# Reading a Binder Interface, One Substitution at a Time

The target is an ABC transporter domain-containing protein from Euteleostomi, possibly one domain of a longer chain. The binder is an 88-residue, three-helix minibinder. Every structure and every outcome below is computed by a prediction model; nothing has been measured in an assay.

Target: MGELTPVNGIRHAHRNLKIGYFSQHHVDQLDLNVCSIELLLNKFPGRNEEEYRHQLGGYGITGELATRPVASLSGGQKSRVAFAQMTMPW

Starting binder: HFRSKLAKRFDKQVKRFERILRRAKKRAKSKDDWIDQMVKYYLRFTKVMIEEFLDVADEFGIEVTDEEILEFYETASRRFIRIYRKVQ

Backbone model:
Amino acid sequence: MGELTPVNGIRHAHRNLKIGYFSQHHVDQLDLNVCSIELLLNKFPGRNEEEYRHQLGGYGITGELATRPVASLSGGQKSRVAFAQMTMPW
Amino acid sequence: HFRSKLAKRFDKQVKRFERILRRAKKRAKSKDDWIDQMVKYYLRFTKVMIEEFLDVADEFGIEVTDEEILEFYETASRRFIRIYRKVQ
């Protein structure tokens, strides 16, 4: 009797693809074409620029990093921008 | 029931990760280290919760859509942020 192809092996491959896909969602939902300040302004309008800079600064996104396109940030910096967004008061 | 089992697994992981974050906060060497730890555990928590969701769905023979997985991911993400706010 030869080894049967296990159903679990096929399910694990499909499952791992779904896990991988959704594990990137926090970054994938960021608008890559705007800067971090504009990203927060668009989602949480009605605050001044200094408030958005303060929020981003709490996650190490300071100075020109806050004004360059999100696309140009490292993966770690993108995650920090996502966290600034997720933890925005209100 | 599917929802009841999922809720129990979710609650268990919430309690576990609250303990993990409290320990990480105590041991953080700097604010930057704390942010790194928080990001690491967010990614781990959301991954674990997607895994739990899929495992419970498989146990009950329920096929779930990408929209349902995303909704659950967002629920887990919001709960982690609540844990983070409670701990810091």
């Amino acid at each position: 009797m030869g080894e049967l192809t296990p159903v679990n092996g096929i399910r694990h491959a499909h499952r791992n693809l779904k896990i991988g896909y959704f594990s990137q969602h926090h970054v994938d939902q960021l608008d890559l074409n705007v800067c971090s300040i504009e990203l927060l302004l668009n989602k949480f309008p009605g605050r001044n620029e200094e408030e958005y800079r303060h929020q981003l600064g709490g996650y190490g996104i300071t100075g020109e990093l806050a004004t360059r396109p999100v696309a140009s940030l490292s993966g770690g910096q993108k995650s920090r921008v996502a966290f600034a967004q997720m933890t925005m008061p209100w | 029931h599917f929802r009841s089992k999922l809720a129990k697994r979710f609650d268990k992981q919430v309690k576990r990760f609250e303990r993990i974050l409290r320990r990480a906060k105590k041991r953080a060497k700097s604010k930057d280290d704390w942010i790194d730890q928080m990001v690491k555990y967010y990614l781990r928590f959301t991954k674990v919760m997607i895994e739990e969701f899929l495992d419970v769905a498989d146990e009950f023979g329920i096929e779930v859509t990408d929209e349902e997985i995303l909704e659950f991911y967002e629920t887990a993400s919001r709960r982690f942020i609540r844990i983070y706010r409670k701990v810091q």

## The site

Helix 2 of the binder supplies most of the modelled contacts and helix 3 the rest, while helix 1 stays off the target. Near the start of helix 2, binder D32 and D36 form salt bridges with the target's R80, and I35 lies against target Y59 and R80. Midway, V39, Y42 and L43 cover target F83, H26 and M86. Further on, K47, I50, E51 and L54 meet target I19, F22 and R15. On helix 3, D66, I69, L70 and Y73 sit around target K18, F22 and H25, and I81, Y84 and R85 reach target F83, M86 and T87.

Each mutant is built on the best design so far and compared with it.

## K47F + L70K

Problem: Is this binder predicted to be improved by K47F + L70K?

Solution: It appears not; predicted binding worsens greatly. F47 still covers target I19, as K47 did. On helix 3, L70 touched target F22 and H25, but K70 keeps only F22. The salt bridge from binder D58 to target R11 also goes. A charged lysine probably suits this greasy, aromatic spot poorly, though the pair is not separated.

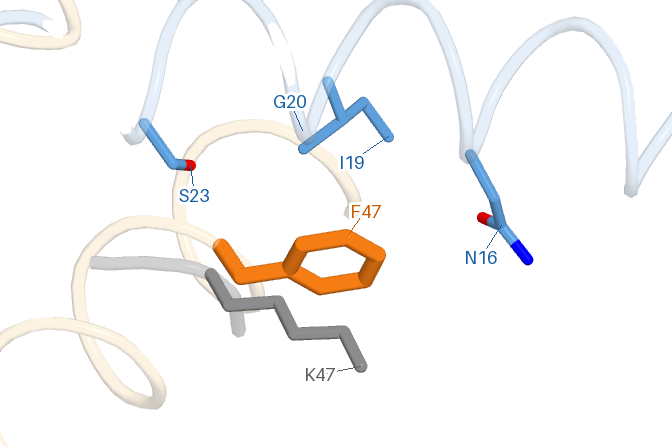
K47F beside target residues N16, I19, G20 and S23, with the old side chain in gray, the new one in orange and the target in blue. The close-ups each come from a single predicted structure, whose polar contacts are dashed; the description keeps to bonds found in a majority of the models.

## D36W + I50Q + L54Y

Problem: Does the D36W + I50Q + L54Y variant still hold onto the target as well as before?

Solution: No, it is predicted to hold on far less well, and the model finds no reliable pose, so the new contacts can't be read. What was at stake is clear: D36's salt bridge with target R80, I50's packing on target I19 and F22, and L54's on target R15. Losing the acid and putting polar glutamine on a greasy patch may both hurt.

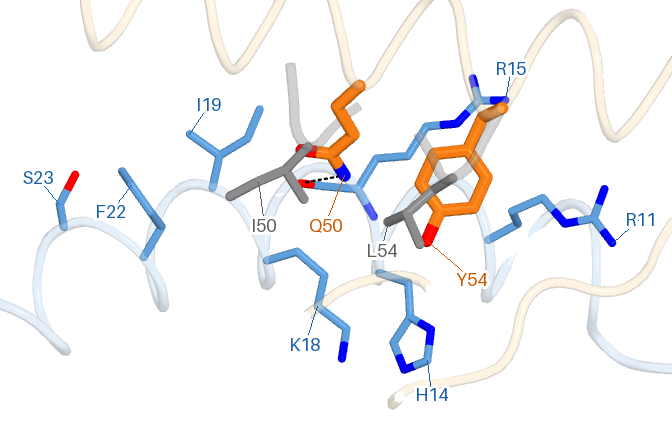
I50Q and L54Y beside target residues R11, H14, R15, K18, I19, F22 and S23.

## I35E + D36Q + L70K

Problem: If you have time, could you check for me whether I35E + D36Q + L70K gives the target a stronger predicted partner than the best design so far?

Solution: No, a much weaker one, again without a trustworthy pose. I35 had packed on target Y59 and R80, D36 had paired with target R80, and L70 had covered target F22 and H25. The mutant gives up two greasy side chains and one charge partner, a plausible but unseparated set of causes.

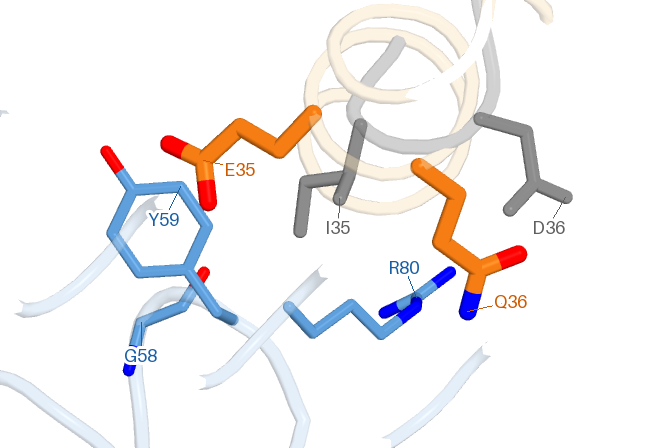
I35E and D36Q beside target residues G58, Y59 and R80, with the variant laid onto the earlier design's pose.

## K31E + L43I + E51N

Problem: Would the K31E + L43I + E51N variant hurt the binder's predicted grip on the target?

Solution: Yes, it would weaken predicted binding greatly. All three residues are on helix 2. E31 loses K31's contact with target G58, and I43 leaves target H26 for a light touch on S23 and Q24. N51 does keep target I19 and hydrogen-bonds to R15. New contacts from binder K47, D58 and Y73 don't compensate. The losses at G58 and H26 may matter most, but the trio is not separated.

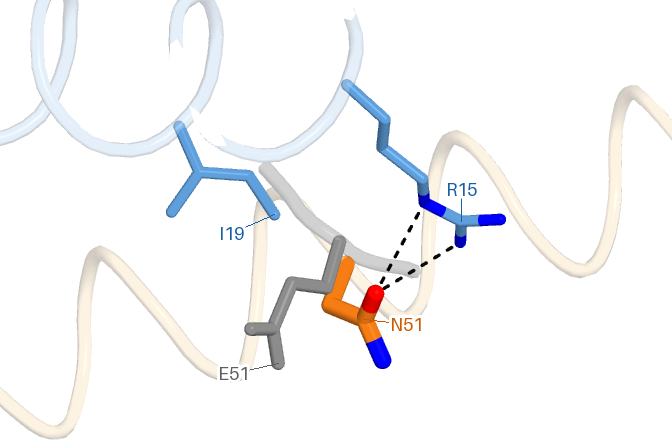
E51N beside target residues R15 and I19.

## V39I + L43N

Problem: I'd be very thankful if you could tell me whether the V39I + L43N variant loses or gains predicted affinity relative to the best design so far.

Solution: It gains predicted affinity, and both substitutions are carried forward. V39 touched only target F83; the larger I39 also reaches S79 and R80. N43 replaces L43's packing on target H26 with a hydrogen bond, and binder Y73 gains one to H26 too. Extra greasy reach and a polar partner for histidine are likely reasons, though their shares are unknown.

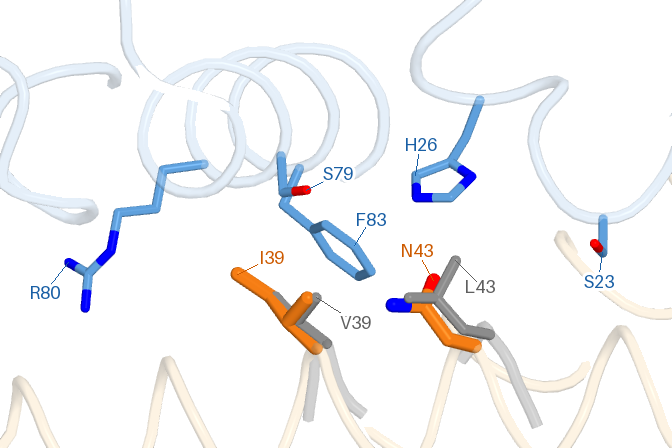
V39I and L43N beside target residues S23, H26, S79, R80 and F83.

## Y42L + L70M

Problem: I was wondering whether you might tell me if the Y42L + L70M change makes this binder a weaker predicted binder of the target.

Solution: Not weaker, just about equivalent, so neither substitution is kept. L42 covers target H26, F83 and M86 just as Y42 did, and M70 stays on target F22 and H25. Both spots seem to ask for greasy cover more than for one exact shape.

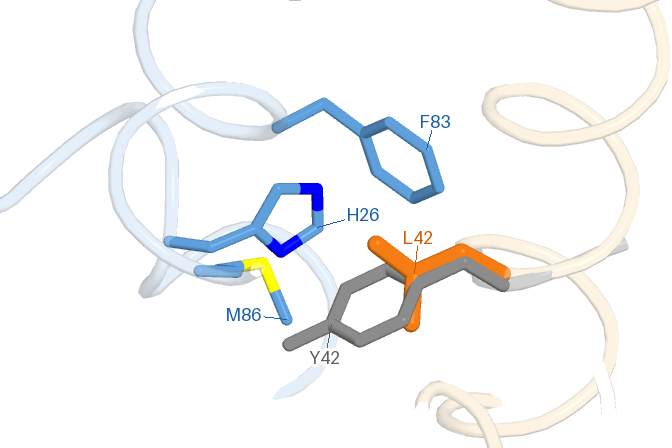
Y42L beside target residues H26, F83 and M86.

## K31R + D32E + D66A

Problem: Is this binder predicted to be improved by K31R + D32E + D66A?

Solution: It appears not; predicted binding worsens, and the best design so far stands. R31's side chain hydrogen-bonds to the backbone of target G58, where K31 only packed. E32 keeps the salt bridge with target R80 but loses the hydrogen bond from the binder's own backbone. A66 drops D66's salt bridge with target K18. That unreplaced charge partner may explain part of the loss.

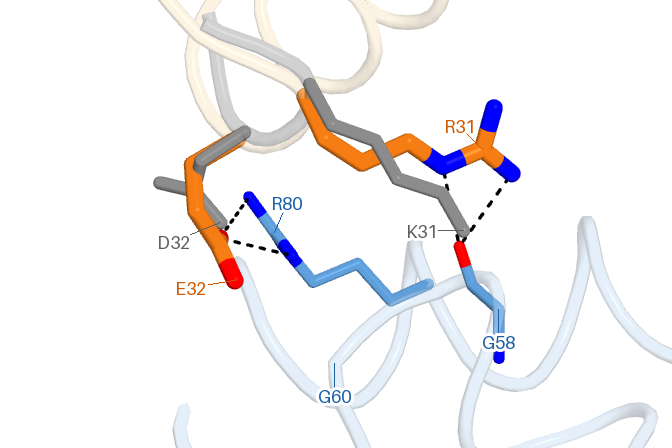
D32E and K31R beside target residues G58, G60 and R80.

## A7E + E51V

Problem: Does the A7E + E51V variant still hold onto the target as well as before?

Solution: No, it is predicted to hold on less well, so both changes are dropped. Position 7, on helix 1, touches nothing before or after. On helix 2, V51 packs on target I19 just as E51 did, and binder R85 even gains target W90. The contacts don't explain the drop; losing a negative charge near the target's basic R15 is one possibility.

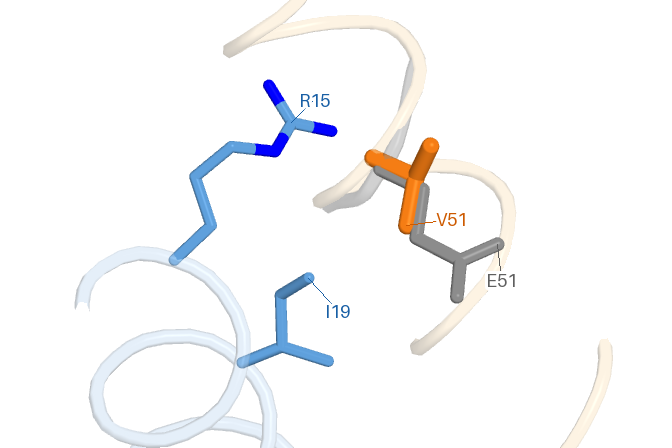
E51V beside target residues R15 and I19.

## A24V + L70F

Problem: If you have time, could you check for me whether A24V + L70F gives the target a stronger predicted partner than the best design so far?

Solution: No, a roughly equivalent one, and it is not adopted. Position 24, on helix 1, is clear of the target. F70 covers target F22 and H25 as L70 did, while binder Y73 loses its hydrogen bond to H26. An aromatic ring seems as acceptable here as leucine.

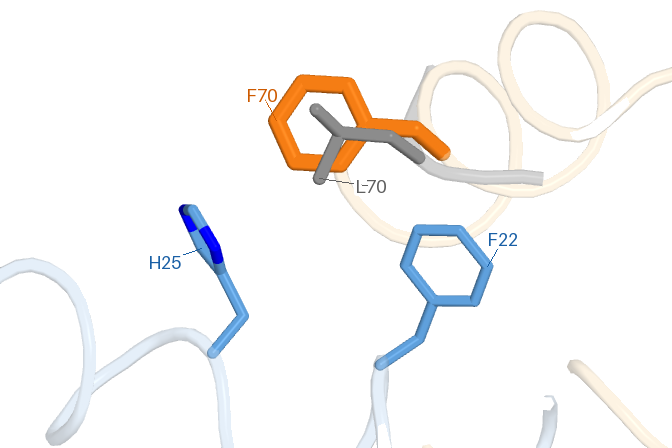
L70F beside target residues F22 and H25.

## Y42R + D66A

Problem: Would the Y42R + D66A variant hurt the binder's predicted grip on the target?

Solution: Yes, it would weaken predicted binding greatly, and no dependable pose emerges. Y42 had packed on target H26, F83 and M86, and D66 had paired with target K18 and touched F22. Arginine probably brings unwelcome charge to the greasy surface at position 42, but D66A came along with it.

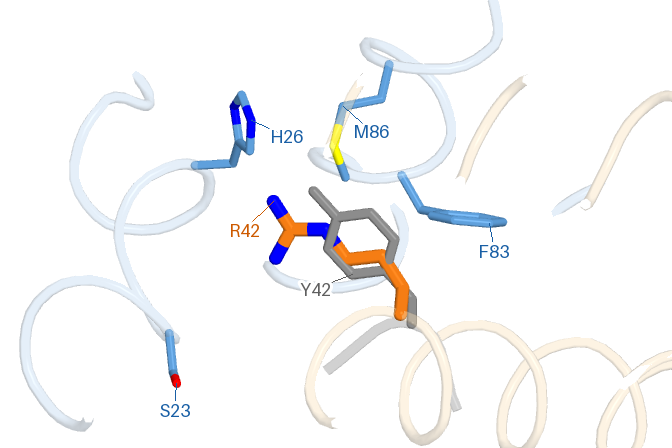
Y42R beside target residues S23, H26, F83 and M86.

## I35Y + I81T

Problem: I'd be very thankful if you could tell me whether the I35Y + I81T variant loses or gains predicted affinity relative to the best design so far.

Solution: It loses a great deal of predicted affinity, and the binder shifts on the target. Y35 gains contacts, touching target G58, Y59, G60 and R80. On helix 3, however, T81 keeps only T87 of I81's three partners, losing F83 and M86. Binder K31, Y42 and N43 lose contacts too. The smaller, more polar threonine may cover too little, and tyrosine's bulk may add to the shift.

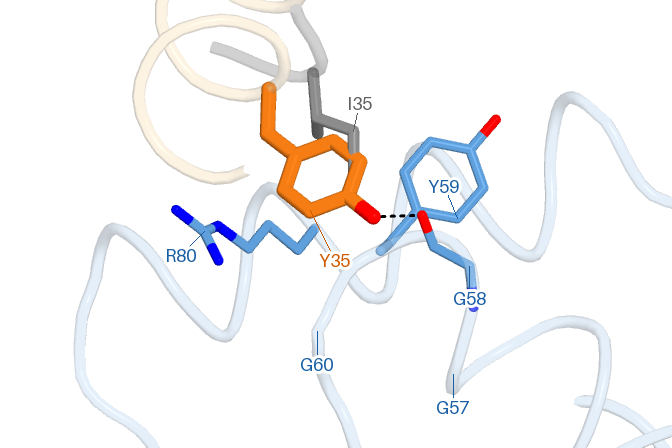
I35Y beside target residues G57, G58, Y59, G60 and R80.

## I39W + E74Q

Problem: I was wondering whether you might tell me if the I39W + E74Q change makes this binder a weaker predicted binder of the target.

Solution: Yes, a far weaker one, with no pose firm enough to interpret. I39 had covered target S79, R80 and F83, while E74, on helix 3, only grazed target H25. Tryptophan is perhaps too large for the place isoleucine fills, though E74Q was not tested apart.

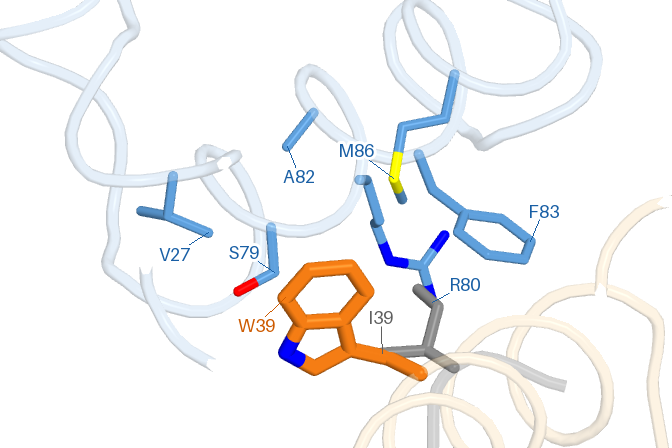
I39W beside target residues V27, S79, R80, A82, F83 and M86.

## L54F + E63N

Problem: Is this binder predicted to be improved by L54F + E63N?

Solution: It appears not; almost nothing changes, and the best design so far remains. F54 extends L54's contact with target I19 to R15 and K18, and N63, in a loop, lightly meets target R11. Meanwhile binder I69 loses target K18. Gains and losses may simply cancel.

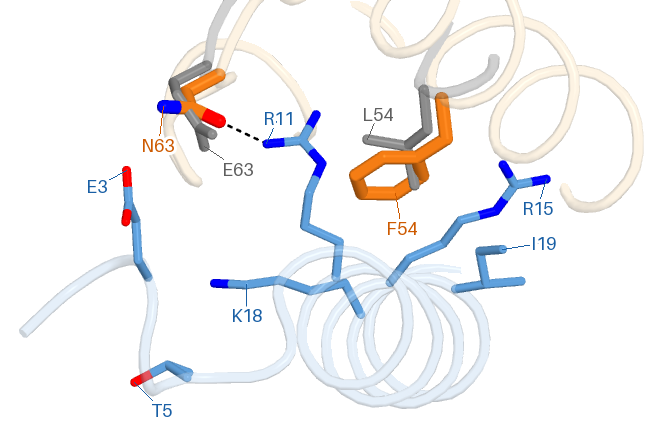
L54F and E63N beside target residues E3, T5, R11, R15, K18 and I19.

## T46I + L70M

Problem: Does the T46I + L70M variant still hold onto the target as well as before?

Solution: Yes, and even better by prediction; both substitutions are carried forward. T46, on helix 2, touched nothing, while I46 lightly meets target F22 and S23. M70 keeps L70's contacts with target F22 and H25. Binder Y73 loses its hydrogen bonds to H26, and D66 leaves F22, so the contacts explain the gain only partly. Added greasy surface near F22 may help.

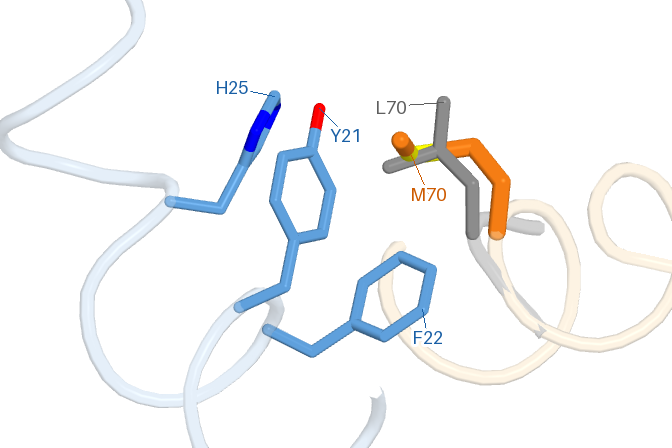
L70M beside target residues Y21, F22 and H25.

## D32S + T65S

Problem: If you have time, could you check for me whether D32S + T65S gives the target a stronger predicted partner than the best design so far?

Solution: No, a nearly equivalent one, so it is set aside. S32 keeps the binder's backbone hydrogen bond to target R80 and swaps D32's salt bridge for a further hydrogen bond. Position 65, in a loop, makes no contact. Polar contact with R80 may be enough at position 32.

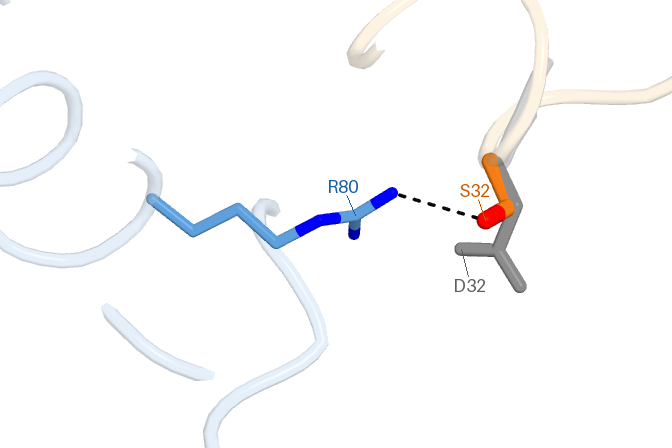
D32S beside target residue R80.

## L21A + Y42L + I69S

Problem: Would the L21A + Y42L + I69S variant hurt the binder's predicted grip on the target?

Solution: No, it would improve it, and all three substitutions are carried forward. Position 21, on helix 1, faces away from the target. L42 again matches Y42's contacts with target H26, F83 and M86. S69 keeps target F22 and hydrogen-bonds to K18, where I69 only packed. Binder D66 loses its salt bridge with K18, but I46 now packs on F22. Serine's polar match to K18 may contribute; the trio is not separated.

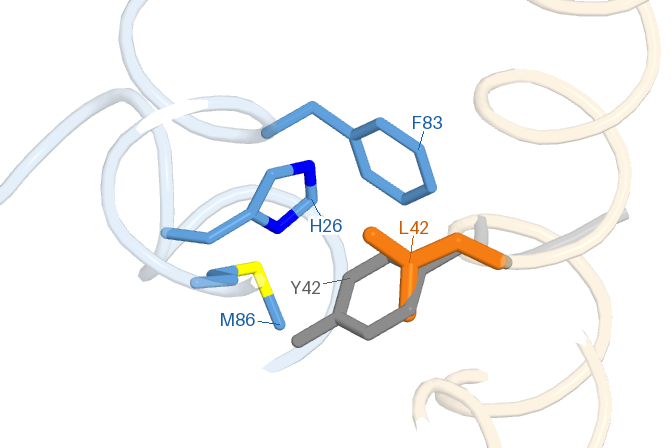
Y42L beside target residues H26, F83 and M86.

## D66W + R85N

Problem: I'd be very thankful if you could tell me whether the D66W + R85N variant loses or gains predicted affinity relative to the best design so far.

Solution: It loses a great deal of predicted affinity, and the pose shifts. W66 packs on target K18, which D66 had only grazed. N85 loses the hydrogen bond R85's side chain made to the backbone of target T87. That loss and tryptophan's bulk are both plausible causes.

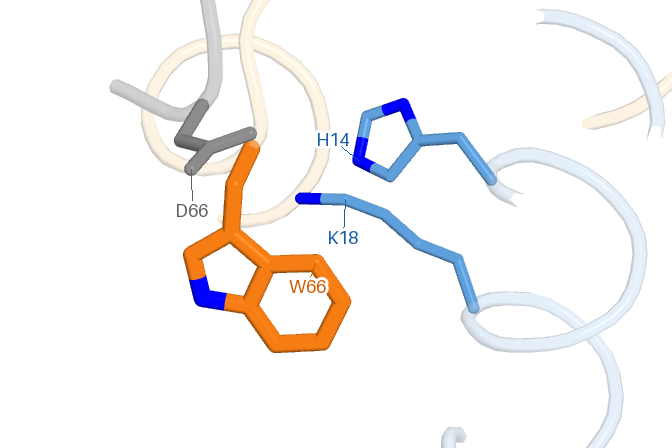
D66W beside target residues H14 and K18, with the old binder laid onto the new pose.

## D36K + K47L

Problem: I was wondering whether you might tell me if the D36K + K47L change makes this binder a weaker predicted binder of the target.

Solution: Yes, a weaker one, so neither is kept. K36 only grazes target R80, where D36 formed a salt bridge, and L47 touches target I19 more lightly than K47 did. Binder L54 gains I19 in return. Two positive charges facing each other at R80 likely hurt.

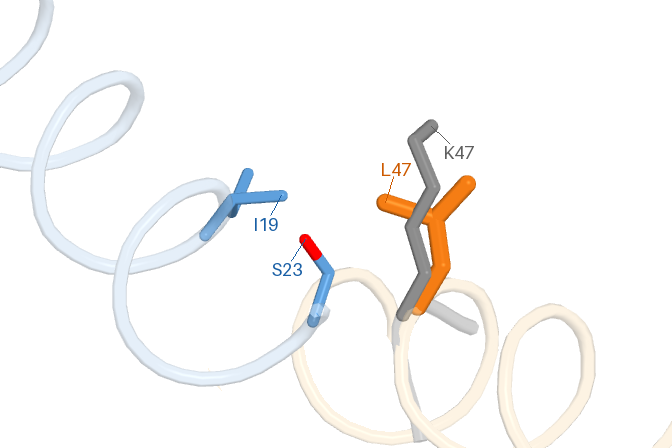
K47L beside target residues I19 and S23.

## The best design

The best design overall is the L21A + Y42L + I69S mutant, which also carries V39I, L43N, T46I and L70M. It is predicted to be far better than the start.

Final binder: HFRSKLAKRFDKQVKRFERIARRAKKRAKSKDDWIDQMIKYLNRFIKVMIEEFLDVADEFGIEVTDEESMEFYETASRRFIRIYRKVQ

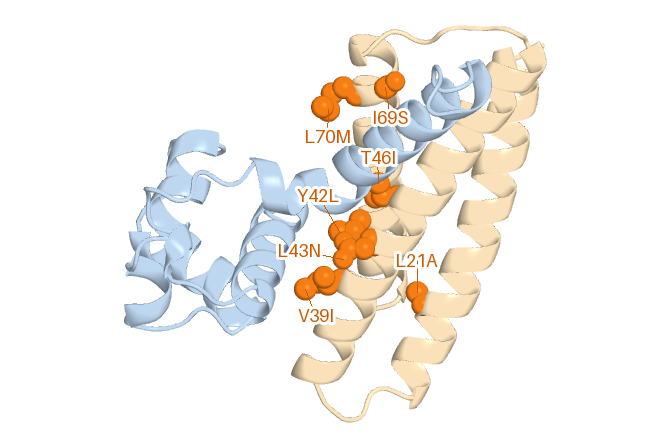
The whole final complex, with the target in pale blue, the binder in pale orange and the side chains that differ from the start as orange spheres.

## What this target wants from a binder

The predictions favor an acid at position 36 facing target R80: tryptophan, glutamine and lysine there all appear in losing mutants. Position 32 looks more forgiving, since serine holds level.

They also favor greasy side chains of moderate size along helix 2. Isoleucine suits position 39 over target F83, while tryptophan there goes with a large loss. Leucine serves as well as tyrosine at position 42, but arginine coincides with collapse. At position 70, over target F22 and H25, leucine, methionine and phenylalanine are all tolerated, and both lysine mutants fare far worse.

Polar partners fit at the edges: asparagine 43 for target H26, serine 69 for K18, and arginine 85 for the backbone of T87. Keeping K47, E51 and I81 looks prudent, since every change there falls in a losing mutant, though always with company.

What to avoid, then, is positive charge near R80 or on the greasy patches, and oversized side chains where the fit is already close. Most substitutions came in groups, so these are leanings to test one at a time.